Q: The target is an XRE family transcriptional regulator from Phascolarctobacterium, or possibly one domain of it. Its sequence is: MTNEKRVIENLRENYQEIISNYVITAYAASRHASVSAGMVCTPPLSSLSNIKNIVKSFSNTCDIYPSIIKYCEEKDIAENELYKKAHVSKTVFSKIRSMKDTGYKPSKSTILCLCLALELNNKETEEMLNIAGYSLSGDIIADKIVSYCISKRYYDVYDIENLILEKTGGAYLYS

The starting binder is an antibody Fv: VH: QVQLVQSGAEVKKPGASVKVSCKAFGYTSDSYAIHWVRQAPGQGLEWVGWIVFSKDYTNYAQKFQGRVTMTRDTSISTAYMELSRLRSDDTAVYYCARVDPDIGTPDIWGQGTMVTVSS VL: DIQMTQSPSSVSASVGDRVTIACRASESIDSFLNWYQQRPGKAPQLLIYAAKRLVSGVPSRFSGSGSGTDFTLTINSLQPEDFATYYCQQKLSVPPTFGGGTKLEIK

This is the structural model for those sequences.
């Protein structure tokens, strides 16, 4: 890990070869093309009389905050250190903290920035994304770049976003 | 309801400059890029460059380096393309297009701006 | 720059026909290929991204296939509204180059 800049510079210099040959690993627990496969944040519509309970159930099935706490404990990272490192505002993180009660749905980019700041591997990152109904897709260059960087234990959100901007012209992280 | 509306047609003499605007409506975020693509009469599509709206970060096709400048004004959700030292082969319809960050590709196009360069 | 070659440059077909349009990249682009439809006098519209992913609202008679360097767009059961010019575009590397286009004319 001492040569972090070498990872991003090698990716920049050999971009076409690396990205065209890199395959995002499919994990059995995270196997889905959409948010519909049993981990769907869409509430069941079986009864209107239970709207309050449906909202709470929806919040609980899509709540990433318990996983964030778990990783913060494992990594010995305070929550304020985490969201500063992830470039996530205190306000947005506060919404994540209460999302099971409010139904707040963080963006895919917000979750990715938190995963990078926690230095999660690709399996852990996919699991976190799946809780909120997202996935990493080999059809998206930015996802391949992020997944490749994670596979090389490269987690600098700023450098990764700059490469995504350079290669795709789309802002992906920090959105 | 997202749409891009471009400025009107322009007629210019060789050596002049043109500045085309592209105003975005219905956007809730700055997390996109605006691509500029041109099409000469009866010809195919040619990429001119992009600007990332949130960071004023640009990339231009080598053919246009030194003649094109892309800017944006986030307060009015508007991107601009200025092309200088115009010549007759710059006559084309100039399109702006938004890149959706979720799919990484232009999915919304402006109506096009005809730029005619004639002496 | 990655060059994109489309064939044929034009095709005439009848309503109900199956039409296939080819696109070849000068180097591997994995699956990072878009297909656009451009009707006369209109802006291009995205049909397919990532070689085979249909944009929401695009009729299922359109399909895309291929990876690496060789790609196809297929229109099953051609309809009158499919009369247009079709462009491929690679988006793996800058500049994101277009193919020369294929004009589809209805007999």
């Amino acid at each position: 890990m001492t040569n972090e800049k070498r990872v991003i510079e090698n990716l920049r210099e050999n971009y076409q070869e690396i990205i065209s040959n890199y395959v995002i690993t499919a994990y059995a627990a995270s196997r889905h093309a959409s948010v519909s496969a049993g981990m769907v944040c869409t509430p069941p519509l079986s009864s209107l009389s239970n709207i309050k309970n449906i909202v709470k159930s929806f919040s609980n099935t899509c709540d990433i905050y318990p996983s964030i706490i778990k990783y913060c404990e494992e990594k010995d990272i305070a929550e304020n250190e985490l969201y500063k490192k992830a470039h996530v505002s205190k306000t947005v993180f506060s919404k994540i903290r209460s999302m099971k009660d409010t139904g707040y749905k963080p963006s895919k980019s917000t979750i990715l920035c938190l995963c990078l700041a926690l230095e999660l591997n690709n399996k852990e990152t996919e699991e976190m994304l799946n809780i909120a109904g997202y996935s990493l897709s080999g059809d998206i260059i930015a996802d391949k770049i992020v997944s490749y960087c994670i596979s090389k234990r490269y987690y600098d959100v700023y450098d990764i976003e700059n490469l995504i901007l350079e290669k795709t012209g789309g802002a992906y992280l920090y959105s | 309801q997202v749409q891009l509306v471009q400025s009107g047609a322009e007629v210019k003499k060789p050596g002049a400059s043109v500045k085309v605007s592209c105003k975005a409506f219905g956007y809730t975020s700055d997390s996109y890029a605006i691509h500029w693509v041109r099409q000469a009469p009866g010809q195919g599509l040619e990429w001119v460059g992009w600007i990332v709206f949130s960071k004023d970060y640009t990339n231009y096709a080598q053919k246009f380096q030194g003649r094109v400048t892309m800017t944006r004004d986030t307060s009015i959700s508007t991107a601009y393309m200025e092309l200088s030292r115009l010549r007759s082969d710059d006559t084309a319809v100039y399109y702006c297009a938004r890149v959706d960050p979720d799919i990484g590709t232009p999915d919304i196009w402006g109506q096009g701006t005809m730029v005619t360069v004639s002496s | 720059d990655i060059q994109m070659t489309q064939s044929p440059s034009s095709v005439s077909a009848s309503v109900g026909d199956r039409v296939t349009i080819a696109c070849r990249a000068s180097e591997s682009i994995d699956s990072f290929l878009n297909w656009y439809q451009q009707r006369p006098g209109k802006a291009p519209q995205l049909l397919i991204y990532a070689a085979k992913r249909l944009v929401s609202g695009v009729p299922s008679r359109f399909s895309g296939s291929g990876s690496g360097t060789d790609f196809t767009l297929t229109i099953n059961s051609l309809q009158p509204e499919d009369f247009a010019t079709y462009y491929c575009q690679q988006k793996l590397s800058v500049p994101p180059t277009f193919g020369g286009g294929t004009k589809l004319e209805i007999k």

Where does it sit on the target?

A: The site combines helical residues, including Y15, Q16, I19, S20, I141, K144 and L165 to T168, with loop residues such as D139, I140 and G169. Target residues have no prefix, while H: and L: mark the binder's heavy and light chains, each numbered sequentially. All structures and binding effects here are computed predictions, not laboratory measurements.

Q: Take the best design so far as the template for each comparison. H:Y57 rests against L165 and E166. Is the H:Y57→A variant predicted to bind more strongly?

A: No, it appears comparable, so the template stays. Alanine has no stable contact with the target, H:S31 leaves S175, and L:I2 meets Q16. The tyrosine ring seems to add little overall.

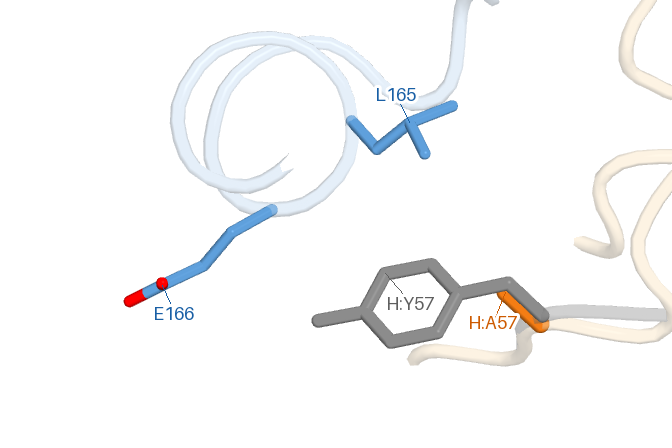
H:Y57→A beside L165 and E166, with the old side chain gray, the new one orange and target residues blue. In every panel, a dashed line is a polar contact in that particular model; some don't hold up in repeat predictions, and the text doesn't count them.

Q: L:F32 lies against D139, I140, I141 and K144. Does changing it along with that tyrosine, in H:Y57→L + L:F32→Y, represent an improvement?

A: No, a predicted regression, with no reliable bound arrangement to inspect. An added hydroxyl may be awkward beside two isoleucines, but either replacement could be responsible.

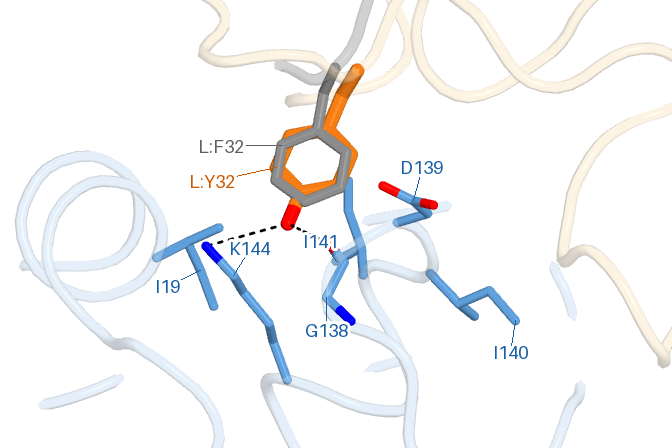
L:F32→Y with target residues including D139, I140, I141 and K144.

Q: H:V52, in CDR-H2, touches L165 and G169. Is H:V52→F a stronger binder than the template, or a weaker one?

A: A weaker one, as modelled. Phenylalanine keeps L165 but trades G169 for A171, and nearby H:W50 loses T168. The larger ring probably disturbs how the heavy chain fits this stretch.

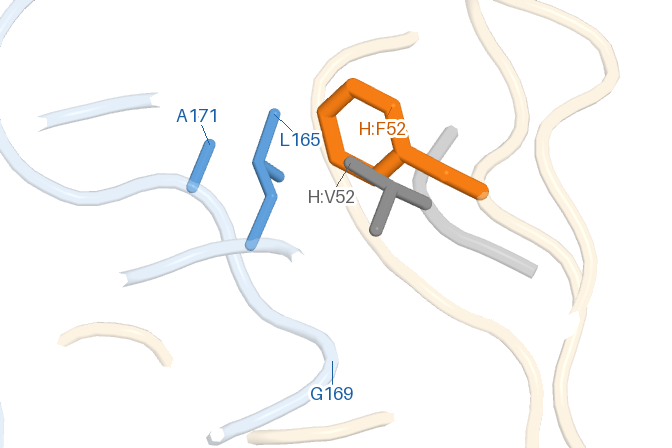
H:V52→F beside L165, G169 and A171.

Q: L:L92, in CDR-L3, nestles against Y15, Q16 and I19, and its backbone hydrogen-bonds to Y15. Would you classify binding after L:L92→V as increased, decreased or unchanged?

A: Sharply decreased in the prediction, and the binder cannot be placed with confidence. Valine is also hydrophobic, but it is shorter and branches nearer the backbone, so it may fail to fill the same space against the helix.

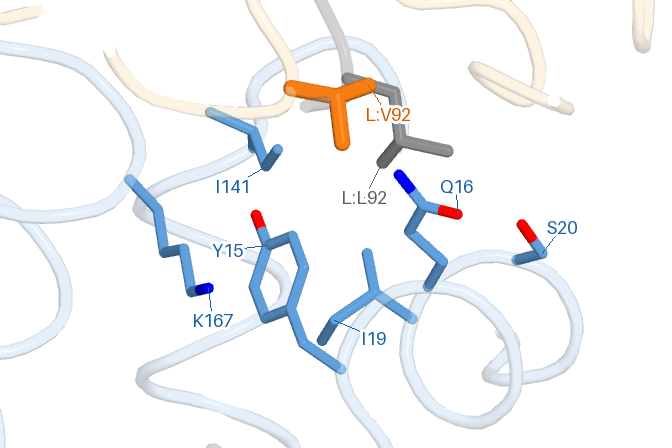
L:L92→V with target residues including Y15, Q16 and I19.

Q: H:D102 grazes I140, while L:D30 touches S20 and forms a salt bridge with K144. How does H:D102→S + L:D30→Y change affinity?

A: It is expected to lower it greatly. No dependable pose emerges. Tyrosine cannot supply the negative charge that pairs with K144, a plausible cost, though the heavy-chain replacement may contribute too.

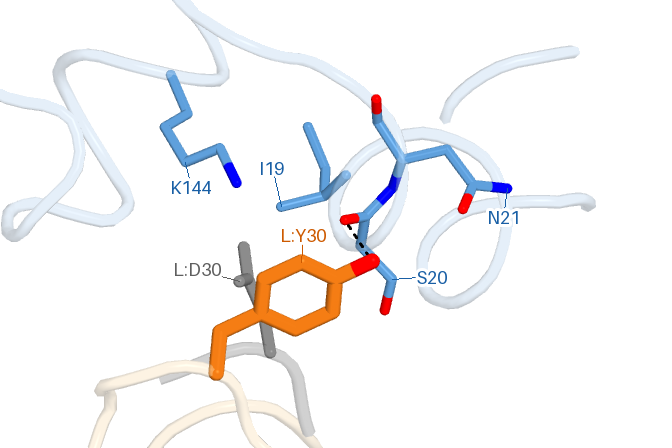
L:D30→Y beside I19, S20, N21 and K144.

Q: L:K91 only brushes I141, and L:S93 touches and hydrogen-bonds to Q16. So if I introduce L:K91→M + L:S93→Y, does binding go down?

A: Yes, predicted binding drops. Methionine still hardly reaches I141, and tyrosine meets Q16 without the hydrogen bond. The bonds from L:E27 to Q16 and from the L:L92 backbone to Y15 also disappear. Losing this polar network may explain the drop, but neither replacement can be singled out.

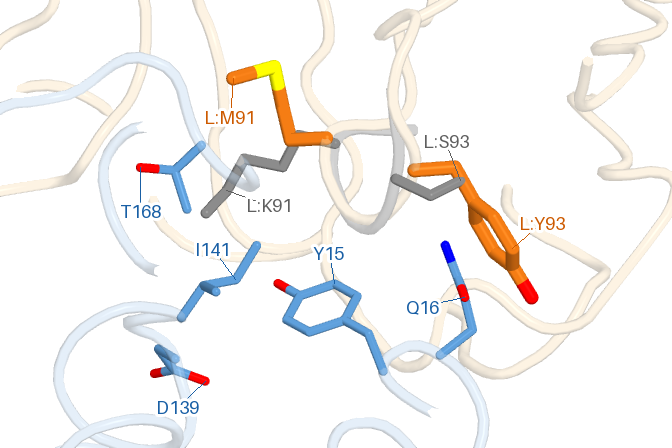
L:K91→M + L:S93→Y with target residues including Y15, Q16 and I141.

Q: H:P101, in CDR-H3, skims A171 and Y172. Changing it along with the leucine against Y15, Q16 and I19 gives H:P101→F + L:L92→Y. Is that variant predicted to bind more strongly?

A: No, it appears to bind far more weakly, and its placement is uncertain. Tyrosine may be too bulky for the leucine's space, although the new phenylalanine could also interfere.

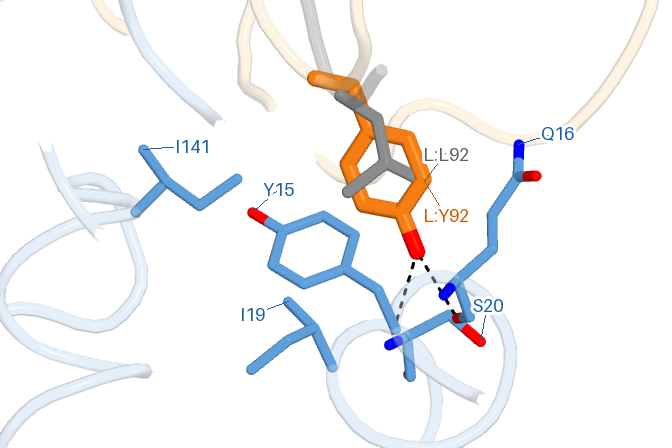
L:L92→Y beside Y15, Q16, I19, S20 and I141.

Q: H:S54 makes glancing contact with A171. Does H:S54→N + L:L92→W, which replaces the same helix-facing leucine, improve binding?

A: No, the prediction is a large regression, again without a trustworthy pose. The two effects cannot be separated, but the result fits a preference for leucine's size and shape.

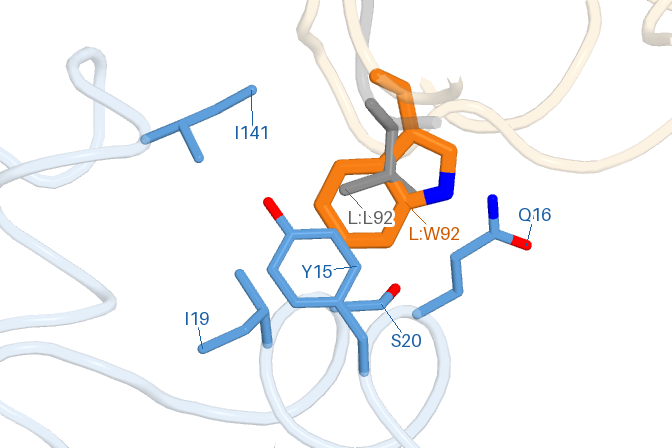
L:L92→W beside Y15, Q16, I19, S20 and I141.

Q: L:P96, in CDR-L3, has no lasting contact with the target. Which better describes L:P96→L, a stronger binder or a weaker one?

A: A stronger binder by prediction, and it becomes the template. Leucine makes no lasting contact either, while L:I2 gains Q16 and H:S31 loses S175. Those same shifts accompany the neutral H:Y57→A, so they do not explain the gain. Removing proline's backbone constraint might help the loop settle.

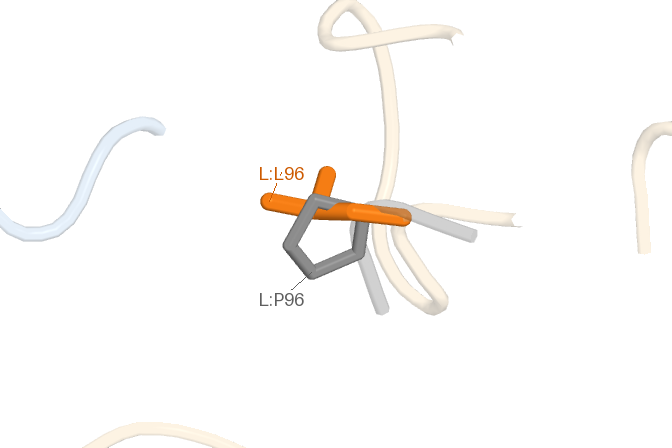
L:P96→L, with no target residue close enough to be drawn.

Q: On this template, H:Y57 contacts L165 and E166, and L:E27 hydrogen-bonds to Q16. How would you classify the effect of H:Y57→A + L:E27→Q on binding?

A: Increased, as computed, and both replacements join the template. Alanine touches L165, glutamine keeps the bond to Q16, and L:S93 settles against Y15 and Q16. A neutral amide may suit Q16, since it can both donate and accept hydrogen bonds. Still, the result for alanine alone comes from a different template, so glutamine cannot take sole credit.

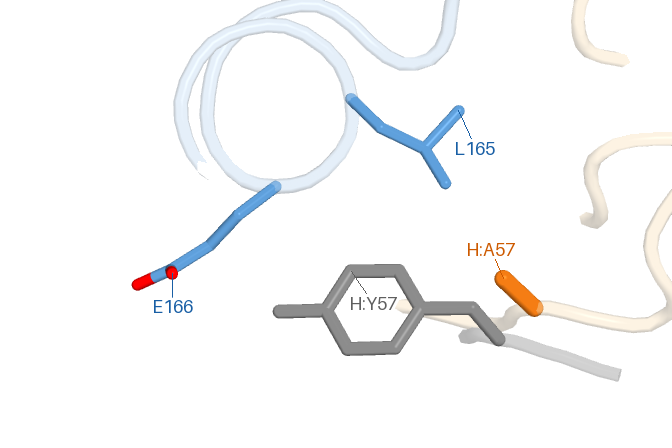
H:Y57→A beside L165 and E166.

Q: H:V52 still sits against L165 and G169. How does H:V52→E change affinity?

A: It probably lowers it a great deal, according to the model. Glutamate retains only L165. H:W50 exchanges K167 and T168 for L165, and H:A33 loses G169, although H:H35 and L:K91 gain hydrogen bonds to the backbones of G169 and T168, respectively. A charge beside hydrophobic L165 is likely unfavorable, and as with phenylalanine, the neighboring tryptophan's fit changes.

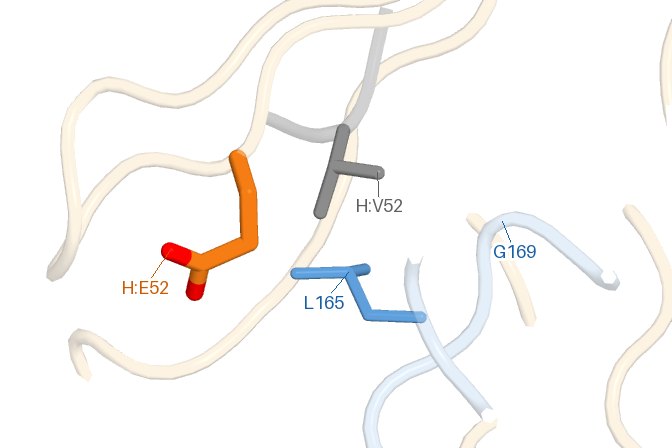
H:V52→E beside L165 and G169.

Q: H:A57 now touches L165. So if I introduce H:A57→T, does binding go down?

A: Yes, it drops steeply in the prediction. Threonine holds no steady contact, and L:S93 loses Y15. These small changes do not explain so large an effect. Size alone cannot either, since tyrosine is tolerated in the starting design. Branching near the backbone may be the difficulty.

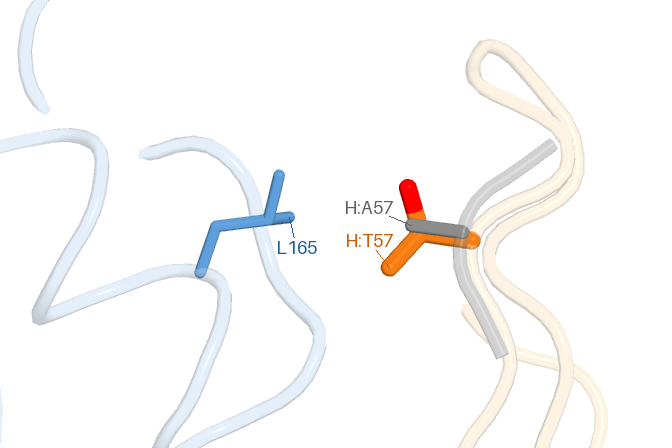
H:A57→T beside L165.

Q: H:Y32 just reaches G169, while L:F32 covers D139, I140, I141 and K144. Is H:Y32→W + L:F32→L predicted to bind more strongly?

A: No, it appears much weaker. Leucine keeps I141 and K144 but gives up D139 and I140, and the new tryptophan finds no stable partner. H:A33 loses G169, and H:W50 moves from K167 and T168 to L165. A flat ring may span the patch around I140 better than leucine, but both chains lose contacts, so the cause is unresolved.

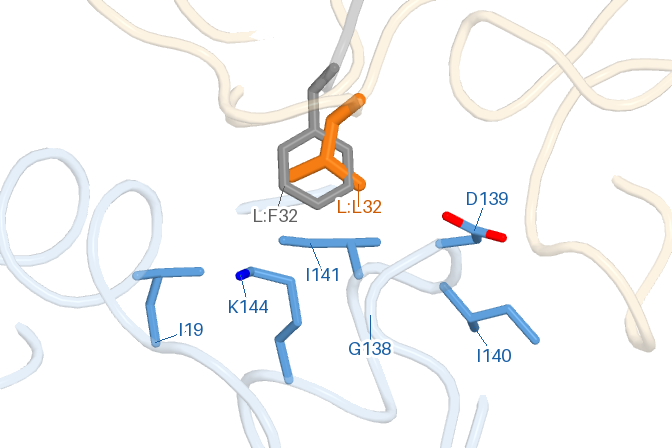
L:F32→L with target residues including D139, I140, I141 and K144.

Q: H:A33 touches G169, and H:W50 lies along K167, T168 and G169. Does H:A33→H + H:W50→E represent an improvement?

A: No, a large modelled regression, and the binder shifts position. Histidine only skims G169 through Y172, glutamate keeps just G169, and H:V52 loses G169. H:H35, H:N59 and L:K91 gain hydrogen bonds to the target's backbone. These apparently cannot offset the loss of tryptophan's broad surface, crowding by histidine, or both.

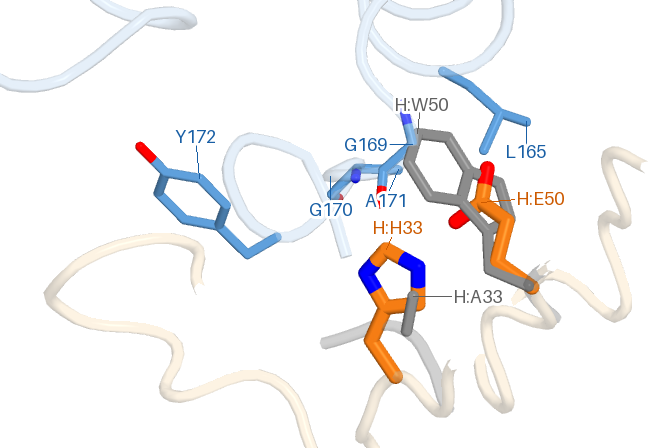
H:A33→H + H:W50→E near L165 and G169 through Y172, with the old binder laid onto the new pose.

Q: L:K91 has only marginal contact with I141. Is L:K91→Y a stronger binder than the template, or a weaker one?

A: A stronger one in the model, and it becomes the template. Tyrosine rests against I141, and the L:S28 backbone gains a hydrogen bond to Q16. Meanwhile L:I2 leaves Q16, and L:S93 loses its Y15 contact and its bond to Q16. An aromatic ring probably offers isoleucine a better nonpolar surface than flexible, charged lysine does.

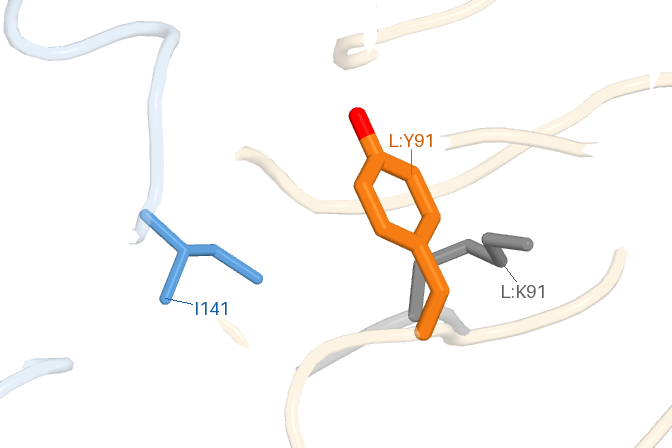
L:K91→Y beside I141.

Q: L:D30, in CDR-L1, still touches S20 and pairs with K144. Is binding increased, decreased or unchanged with L:D30→N?

A: Decreased, by prediction. Asparagine stays against S20 and hydrogen-bonds to its backbone, but the salt bridge is gone, as is the bond from L:S28 to Q16. Because the two side chains are similar in size, the negative charge is probably what matters.

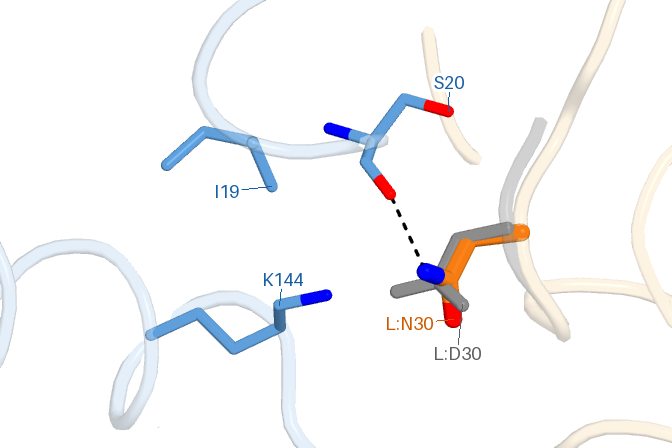
L:D30→N beside I19, S20 and K144.

Q: L:S93 now only brushes Y15 and Q16. How does L:S93→R change affinity?

A: It is expected to lower it greatly. Yet arginine lies against Q16 and hydrogen-bonds to it, and L:Q27 gains a bond to Q16 too, so the contacts do not account for the result. Confining a long, charged side chain may cost more than those bonds return.

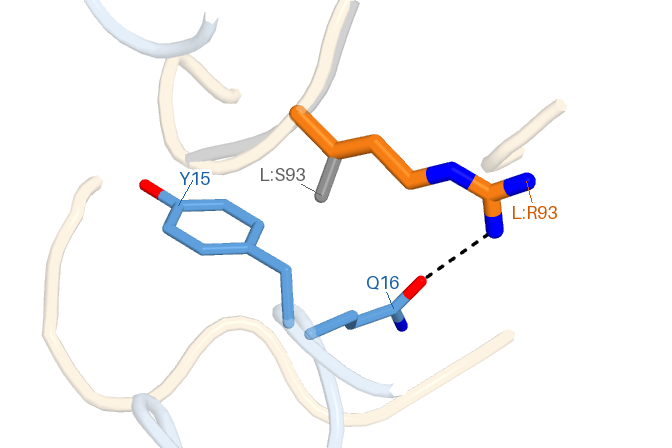
L:S93→R beside Y15 and Q16.

Q: Which design is best overall?

A: The one carrying H:Y57→A + L:E27→Q + L:K91→Y + L:P96→L. It is predicted to bind far better than the start, and its interface is modelled with confidence. Its sequence is: VH: QVQLVQSGAEVKKPGASVKVSCKAFGYTSDSYAIHWVRQAPGQGLEWVGWIVFSKDATNYAQKFQGRVTMTRDTSISTAYMELSRLRSDDTAVYYCARVDPDIGTPDIWGQGTMVTVSS VL: DIQMTQSPSSVSASVGDRVTIACRASQSIDSFLNWYQQRPGKAPQLLIYAAKRLVSGVPSRFSGSGSGTDFTLTINSLQPEDFATYYCQQYLSVPLTFGGGTKLEIK

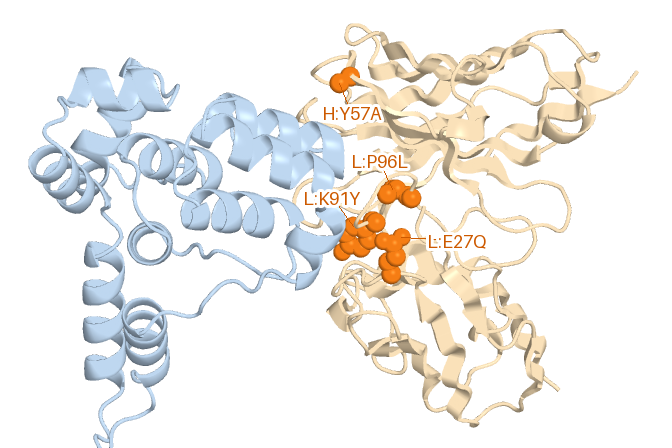
The whole final complex, with the target pale blue, the binder pale orange and side chains that differ from the start as orange spheres.

Q: What does this target want from a binder?

A: The predictions favor closely fitted nonpolar contacts flanked by complementary charges. On the light chain, that means leucine at L:92 against Y15, Q16 and I19, phenylalanine at L:32 over D139 to I141, and tyrosine at L:91 against I141. Negative L:D30 pairs with K144, and positive L:R53 with D139, though no variant tests the latter. On the heavy chain, broad H:W50 and compact H:V52 cover L165 and K167 to G169.

They also favor leucine at L:96, apparently indirectly, and alanine at H:57 together with glutamine at L:27. They disfavor a ring or a negative charge at H:52, threonine at H:57, loss of the charge at L:30, and valine at L:92. Aromatics at L:92 and large residues at L:93 look poor as well, though much of that evidence comes from paired replacements. Extra hydrogen bonds alone are an unreliable guide, since several variants gain them while predicted binding falls.